An antibody Fv against a Shimia VOC family protein

A lone tryptophan sits in one strand of this binding site, with acidic loops and a proline-containing stretch nearby. The target is a VOC family protein from an unclassified Shimia, possibly just one domain of it. Every structure and outcome here comes from computer prediction, and none has been measured in the laboratory.

Target sequence: MALAALTNIITLSISVSDRHASAAWFEEKLGFTLRYHLDDVGWSELNTKTDGVILGMGEQAEPKPGNCVPVFGVEDMEAARSALEAANVRFDGPTQEIPEMVKLATFYDPDNNAFMLAQDLSSQ

Starting Fv: VH: EVQLVESGGSVVQPGRALRLSCAASGITLSRYFMYWVRQAPGKGLEWLGVIFRSGSKAYYADSVKGRFTISRDNSKNTLYLQMNSLRIEDTAVYYCAKAEDNFFNLYANMDVWGQGTTVTVSS VL: QSVLTQPRSVSGSPGQSVTISCTGTSSVLGGDSYVSWYQQHPGKAPKFMIYDNYKRASGVPDRFSGSKSGNTASLIISGLQAEDEADYYCSSDIRFLVLVFGGGTQLTVL

Folding the sequences together gives this model.
Amino acid sequence: MALAALTNIITLSISVSDRHASAAWFEEKLGFTLRYHLDDVGWSELNTKTDGVILGMGEQAEPKPGNCVPVFGVEDMEAARSALEAANVRFDGPTQEIPEMVKLATFYDPDNNAFMLAQDLSSQ
Amino acid sequence: EVQLVESGGSVVQPGRALRLSCAASGITLSRYFMYWVRQAPGKGLEWLGVIFRSGSKAYYADSVKGRFTISRDNSKNTLYLQMNSLRIEDTAVYYCAKAEDNFFNLYANMDVWGQGTTVTVSS
Amino acid sequence: QSVLTQPRSVSGSPGQSVTISCTGTSSVLGGDSYVSWYQQHPGKAPKFMIYDNYKRASGVPDRFSGSKSGNTASLIISGLQAEDEADYYCSSDIRFLVLVFGGGTQLTVL
Repeated sequence: MALAALTNIITLSISVSDRHASAAWFEEKLGFTLRYHLDDVGWSELNTKTDGVILGMGEQAEPKPGNCVPVFGVEDMEAARSALEAANVRFDGPTQEIPEMVKLATFYDPDNNAFMLAQDLSSQ
Repeated sequence: EVQLVESGGSVVQPGRALRLSCAASGITLSRYFMYWVRQAPGKGLEWLGVIFRSGSKAYYADSVKGRFTISRDNSKNTLYLQMNSLRIEDTAVYYCAKAEDNFFNLYANMDVWGQGTTVTVSS
Repeated sequence: QSVLTQPRSVSGSPGQSVTISCTGTSSVLGGDSYVSWYQQHPGKAPKFMIYDNYKRASGVPDRFSGSKSGNTASLIISGLQAEDEADYYCSSDIRFLVLVFGGGTQLTVL
């Protein structure tokens, strides 16, 4: 039985230098479609061709190669985080919250690969 | 090289208004949350507020809420602080600062600061 | 008055270590927050030194380190040098993008 209750949504998050240009690139090359741009926080999402898989793009001035982080959805961040911490899963600091949008937490596997949990707080 | 340069500080009477500017070079300002911080003579640092990347939203310290307005013109790479109903207690050096370039990171850091502009409110 | 409490002053001799504390309530500095530290020399703008409780900003000497335990964050300066004489401020977010500074600590190198 899994310790954390994940939803059926995964977001593949990457850092890009220009979210609007990257959205156009993925639309042209891979047929992804725009979900939305949130310019105030520098975030965009594309639908991929795979049900339940979203491509998320955060904007950074100088993104590094190999920056993709898988983000697993949760209904209850506190419960999921508590269960994983009780099993000695290492997290990178406290749960972060963008009000009315998302809770985020970064954790690591035994090889120090980074992953995130995300709880959707939006009403859309 | 990233630089932030504040301007517009002066000596004004209580009740008057003043507008400060913060010009950025070496960065595209629209990528960053931007902050205003002040420091009264002989006192510590006081956070004043933050403006979101597009300028549509800002948060303020209680001490200035309703009197100060943060705005930005991303096409001019410039941040502004409009100060209305100035009080003697608003006498300070005013700094602009940019948020660290963090993907998915919400913690408090101001990695580049301007050198400040001085506002003196006296009768 | 800040919700983050720092000692007004600390002192040390060259070559020694000093610790500057920053204390808050469990709601501010409990396990849910990140602390940054800033150095300010007289007449100068603050300089970004430590973030994420312990990480050094670019160009900061390794004699500066940070930690957080319980409701207290600490800036540790080892191998104290004369140029370390400055004011030091901690900061933390009290909510999304809303920050608070500690009252500041004057470090004197004797």

Numbering runs sequentially along each chain, without an antibody scheme. HC and LC mark the binder's heavy and light chains. At the start, HC CDR2 meets target Asp40, HC CDR3 reaches target Trp43 and Gln96, and the LC lies against target Pro94 and Pro99.

What happens if we make HC Phe52→Leu in CDR2 and HC Tyr107→Asn in CDR3? Computed binding stays about the same. Leucine rests against target Asp40 as phenylalanine does, and asparagine, like tyrosine, only grazes target Gln96. Neither ring seems essential here, and we keep the starting design.

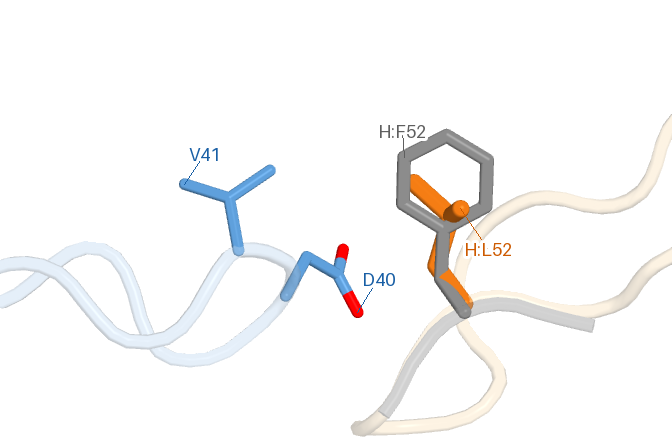
HC Phe52→Leu beside target Asp40 and Val41, with the old side chain gray, the new one orange and the target blue. Only one of the repeated predictions is pictured each time, with dashes for its possible hydrogen bonds; the text follows the consensus of the predictions, so the two can differ.

How about HC Ser54→Ala with HC Phe103→Pro? The modelled interface improves. Alanine gives up a side-chain hydrogen bond to target Asp40 but nestles against Asp39 and Asp40, and the backbones of HC Gly55 and Ser56 now bond to Asp40 too. In CDR3, proline leaves target Trp43 and lies along Gly58, Glu59 and Gln60. Compact residues may let both loops settle closer, though their shares cannot be separated. This becomes the best design so far.

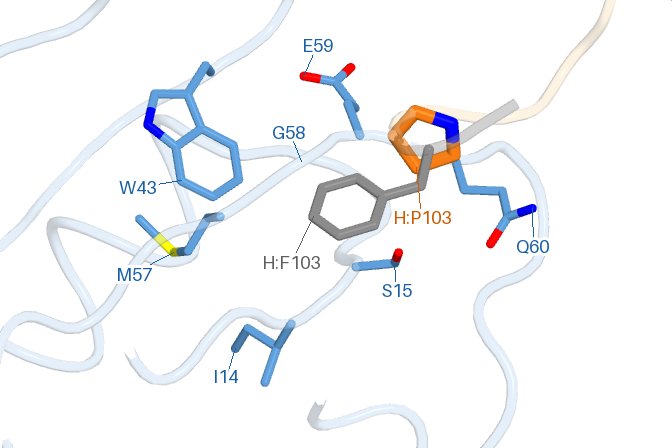
HC Phe103→Pro near target Trp43, Gly58, Glu59 and Gln60.

Suppose we add HC Tyr32→Phe, HC Leu106→Asp, LC Tyr34→Met and LC Lys55→His? Computed binding goes down. HC Asp106 loses leucine's contacts with target Gln96 and Ile98, plausibly because a charge suits that greasy spot poorly. LC Met34 slips off target Pro94, LC His55 drops the salt bridge to target Asp92, and HC Phe32 loses a faint touch on target Ala61. We keep none of these.

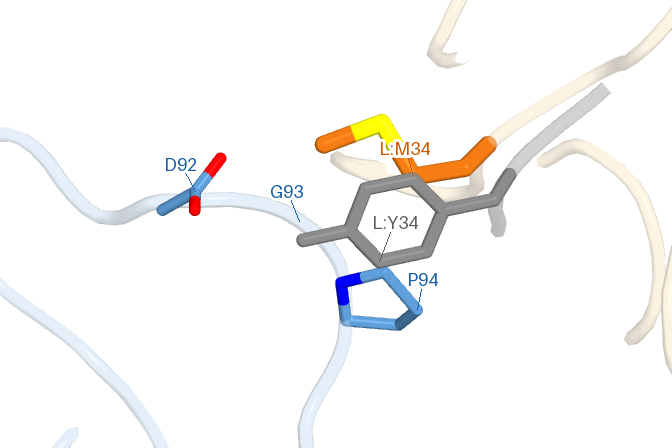
LC Tyr34→Met near target Asp92, Gly93 and Pro94, with the old binder laid onto the new pose.

What does HC Phe52→Leu do alongside LC Asp32→Tyr in CDR1? The pair is predicted to impair binding. Tyrosine presses against target Pro94, which aspartate only brushes, while leucine keeps target Asp40 but loses Val41. With one contact traded for another, the cause is unclear, and the mutant is set aside.

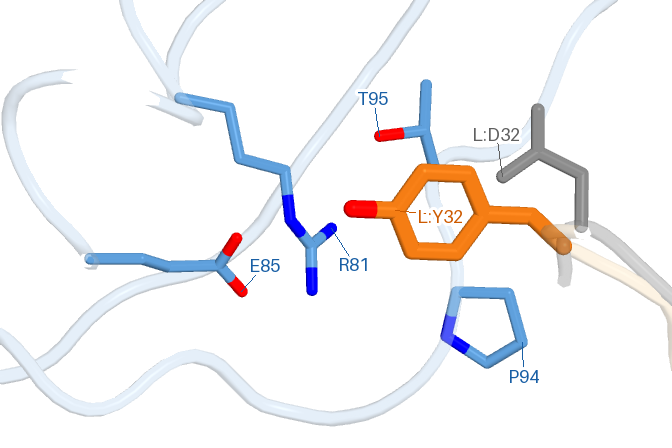
LC Asp32→Tyr near target Arg81, Glu85, Pro94 and Thr95.

How does the HC respond to Gly55→Ser, Pro103→Lys, Phe104→Ser and Asn105→Arg? The modelled interface deteriorates sharply. HC Ser104 cannot cover target Ser13 and Trp43 as the aromatic ring does, and HC Lys103 loses proline's fit along target Gly58 to Gln60. In CDR2, positions 54 and 55 lose their backbone bonds to target Asp40. HC Arg105 gains contact with target Gln96, apparently too little to offset damage in both loops.

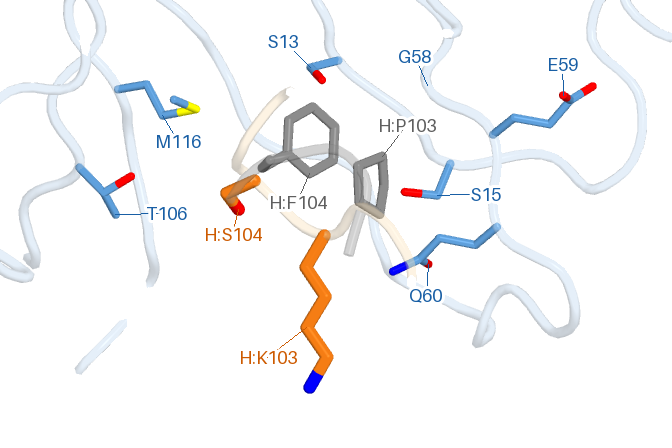
HC Pro103→Lys and Phe104→Ser near target Ser13, Ser15, Gly58 and Gln60.

And HC Tyr32→Phe, Phe33→Val, Phe52→Leu and Lys57→Arg together? This mutant is expected to be a weaker binder. CDR1 positions 32 and 33 lose their light touches on target Ala61, Asp40 and Val41, and HC Leu52 also lets go of Val41. Arginine, like lysine, just skims target Asp40. Thinner cover over Val41 may contribute, but no swap is isolated.

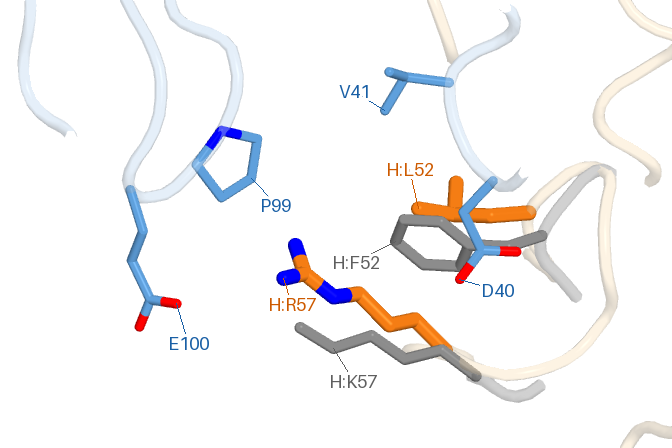
HC Phe52→Leu and Lys57→Arg near target Asp40, Val41, Pro99 and Glu100.

What should we expect from HC Arg31→Ser, HC Tyr32→Ser, HC Tyr107→Pro and LC Asp32→Glu? They are predicted to be damaging. HC Ser31 keeps target Ala61 but lacks arginine's hydrogen bond to the Ser17 backbone and salt bridge to Glu59. HC Pro107 leaves target Gln96, and neighbouring HC Leu106 loses its backbone bond there and its contact with Ile98. Both swaps at position 32 alter only marginal contacts. Gains elsewhere evidently do not compensate.

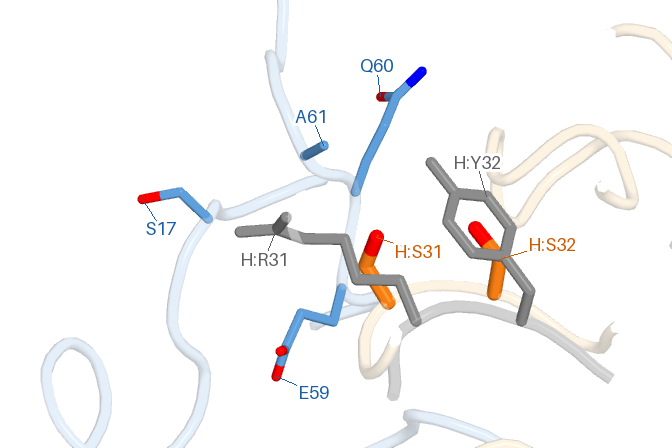
HC Arg31→Ser and Tyr32→Ser near target Ser17, Glu59, Gln60 and Ala61.

Where do HC Asp101→Ser and Tyr107→Leu take us? Computed binding falls. The CDR3 aspartate hydrogen-bonds to target Gln60 and the backbone of Ala61, whereas serine merely brushes Glu59. Leucine makes no lasting contact, and HC Arg31 and Leu106 lose interactions too. A carboxylate accepts hydrogen bonds well, so removing it may loosen the loop. The best design so far is unchanged.

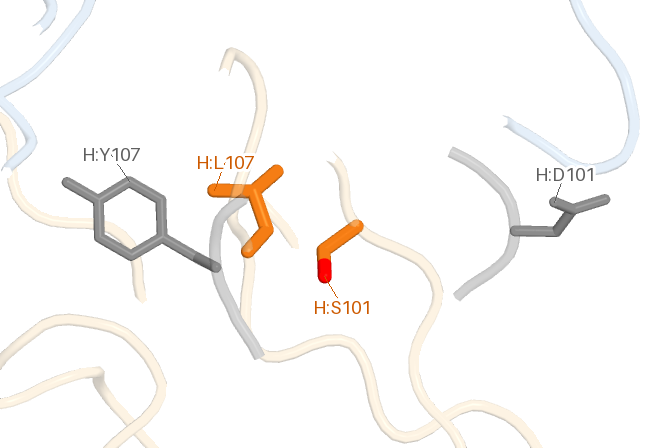
HC Asp101→Ser and Tyr107→Leu, with the old binder laid onto the new pose and no target residue near enough to draw.

What about HC Ser30→Arg, HC Arg31→Lys, HC Phe52→Leu and LC Asp93→Gln? The set is predicted to improve binding. Serine at this CDR1 position makes no stable contact, but arginine forms salt bridges with target Asp18 and Glu59. HC Lys31 gives up Glu59 while retaining Ser17 and Ala61, and HC Asp101 gains a bond to the target Glu62 backbone. HC Leu52 stays on target Asp40, and LC Gln93 stays out of contact. Positive charge reaching the acidic patch is the likeliest explanation, and all four swaps carry forward.

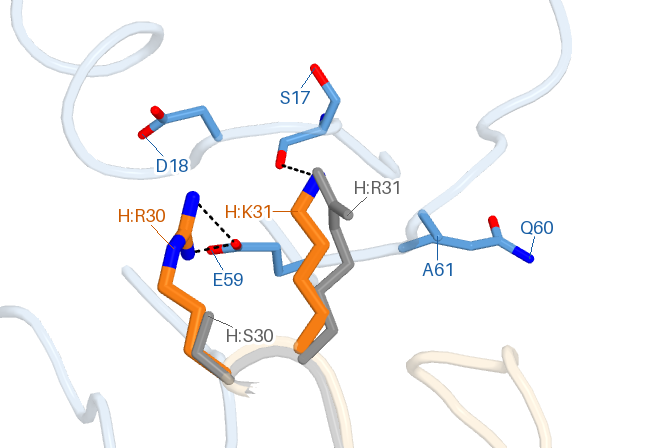
HC Ser30→Arg and Arg31→Lys near target Ser17, Asp18, Glu59 and Ala61.

How does this design take HC Tyr32→Lys, HC Phe33→Leu, HC Ala54→Leu and LC Phe96→Leu? Computed binding drops steeply. No reliable arrangement of the complex emerges, so we can read only the old contacts. HC Ala54 sits against target Asp39 and Asp40, where leucine may be too bulky. HC Phe33 covers target Val41, and LC Phe96 covers Ile98 and Pro99. Any of these could matter.

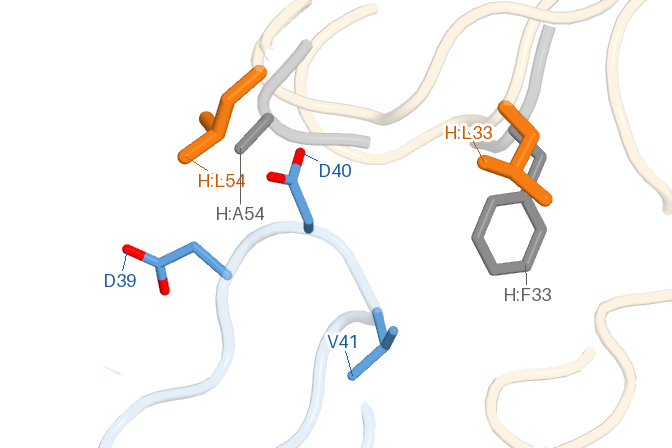
HC Ala54→Leu and Phe33→Leu near target Asp39, Asp40 and Val41.

What follows from HC Arg53→Thr, HC Ser56→Ala, HC Tyr107→Val and LC Tyr34→Leu? We get what is expected to be a much weaker binder, again without a trustworthy model of the complex. HC Arg53 normally lies along target Asp40 to Gly42 and reaches the Glu59 backbone, probably too far for threonine. Alanine lacks the hydroxyl with which HC Ser56 bonds to Asp40. The tyrosine rings against target Gln96 and Pro94 also go, so the blame cannot be narrowed.

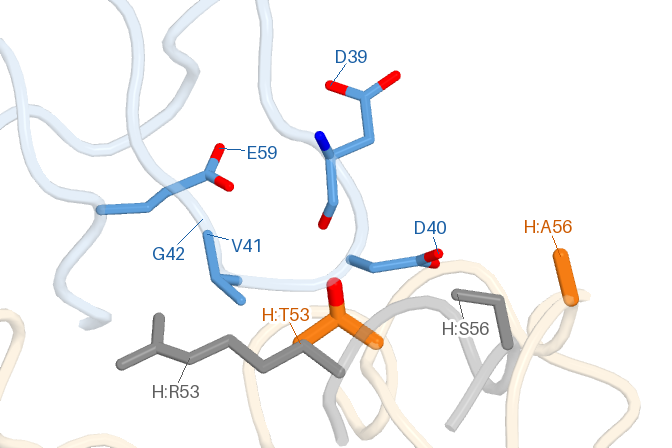
HC Arg53→Thr and Ser56→Ala near target Asp40, Val41, Gly42 and Glu59.

Now what of HC Arg30→Gly, HC Leu52→Gln, HC Lys57→His and LC Phe96→Asp? The modelled interface deteriorates. Glycine forfeits the salt bridges to target Asp18 and Glu59, although HC Lys31 picks up the latter. In LC CDR3, aspartate keeps target Pro99 but loses the hydrophobic Ile98. HC Gln52 still meets target Asp40, and HC His57 gains hydrogen bonds to it as HC Ser56 loses one. The losses seem to outweigh the gains.

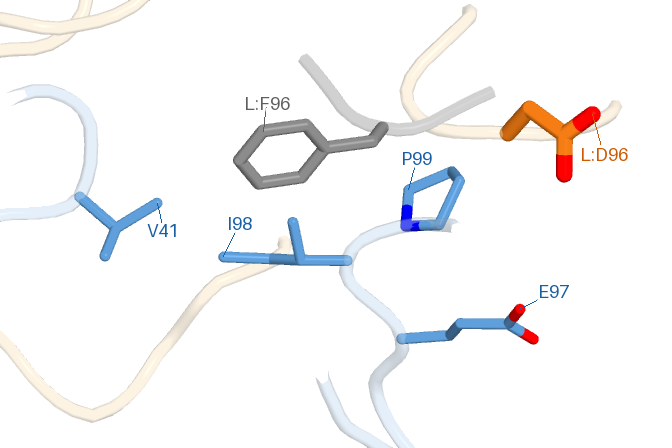
LC Phe96→Asp near target Val41, Glu97, Ile98 and Pro99.

Suppose instead we try HC Pro103→Leu with LC Asp32→Lys, Tyr34→Trp and Phe96→Leu? These are predicted to impair binding. HC Leu103 reaches target Trp43 but leaves Gln60, much like the original phenylalanine, while HC Arg30 loses target Asp18 and HC Asp101 loses Glu62. LC Trp34 drops a hydrogen bond to target Pro94, and LC Leu96 trades Ile98 for Glu97. A new salt bridge from LC Lys32 to target Glu85 does not rescue the mutant.

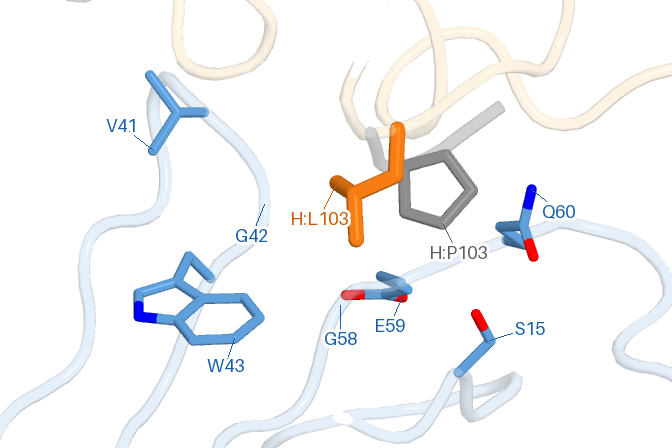
HC Pro103→Leu near target Trp43, Gly58, Glu59 and Gln60.

And what do HC Phe33→Met, HC Tyr107→Leu, LC Tyr34→Phe and LC Tyr54→Ile give? Computed binding goes up. HC Met33 leaves target Val41, but HC Leu106 now contacts it, and this time HC Leu107 rests against target Gln96. LC Phe34 loses the hydrogen bond to target Pro94 yet lies across Pro94 and Thr95. LC Ile54 sheds a slight touch on target Asp92. The contacts do not clearly explain the gain, though better hydrophobic fit is possible. All four swaps are kept.

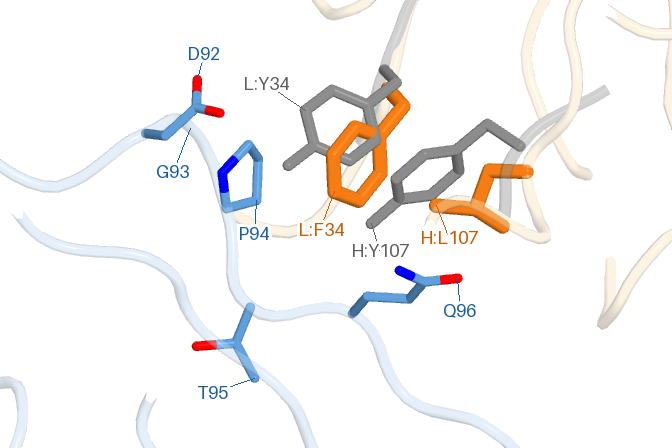
LC Tyr34→Phe and HC Tyr107→Leu near target Pro94, Thr95 and Gln96.

This mutant is the best overall, with a confidently modelled interface and far stronger predicted binding than the start.

Final Fv: VH: EVQLVESGGSVVQPGRALRLSCAASGITLRKYMMYWVRQAPGKGLEWLGVILRAGSKAYYADSVKGRFTISRDNSKNTLYLQMNSLRIEDTAVYYCAKAEDNPFNLLANMDVWGQGTTVTVSS VL: QSVLTQPRSVSGSPGQSVTISCTGTSSVLGGDSFVSWYQQHPGKAPKFMIYDNIKRASGVPDRFSGSKSGNTASLIISGLQAEDEADYYCSSQIRFLVLVFGGGTQLTVL

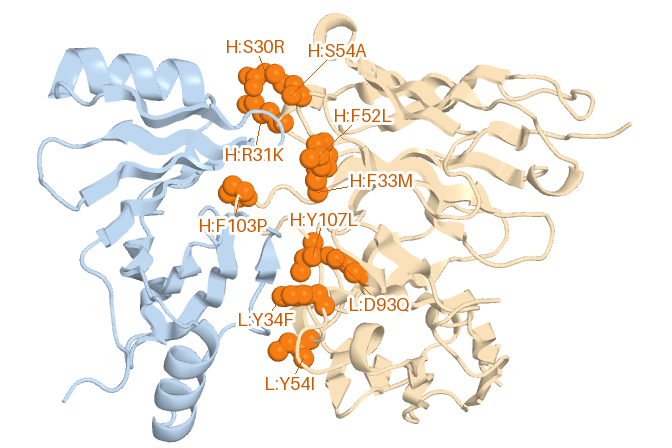
The whole final complex, with the target pale blue, the binder pale orange and side chains that differ from the start as orange spheres.

So what does this target want? Because the swaps come in groups, the preferences are inferences. Around target Asp40, the predictions favor a close-fitting HC CDR2 rich in backbone hydrogen bonds, with long Arg53, small Ala54 and Gly55, and hydroxyl-bearing Ser56. They favor basic residues at HC 30 and 31 for target Ser17, Asp18 and Glu59, and HC Asp101 and Pro103 along target Gly58 to Glu62.

Elsewhere they favor hydrophobic cover: HC Phe104 on target Trp43, HC Leu106 on Val41 and Ile98, LC Phe34 on Pro94, and LC Phe96 on Ile98 and Pro99, with LC Lys55 pairing with target Asp92 at the edge. HC 33, 52 and 107 can do without their rings. The predictions argue against crowding the Asp40 loop, shrinking HC Arg53 or Phe104, removing the positive charges from HC CDR1, and putting acids against target Ile98.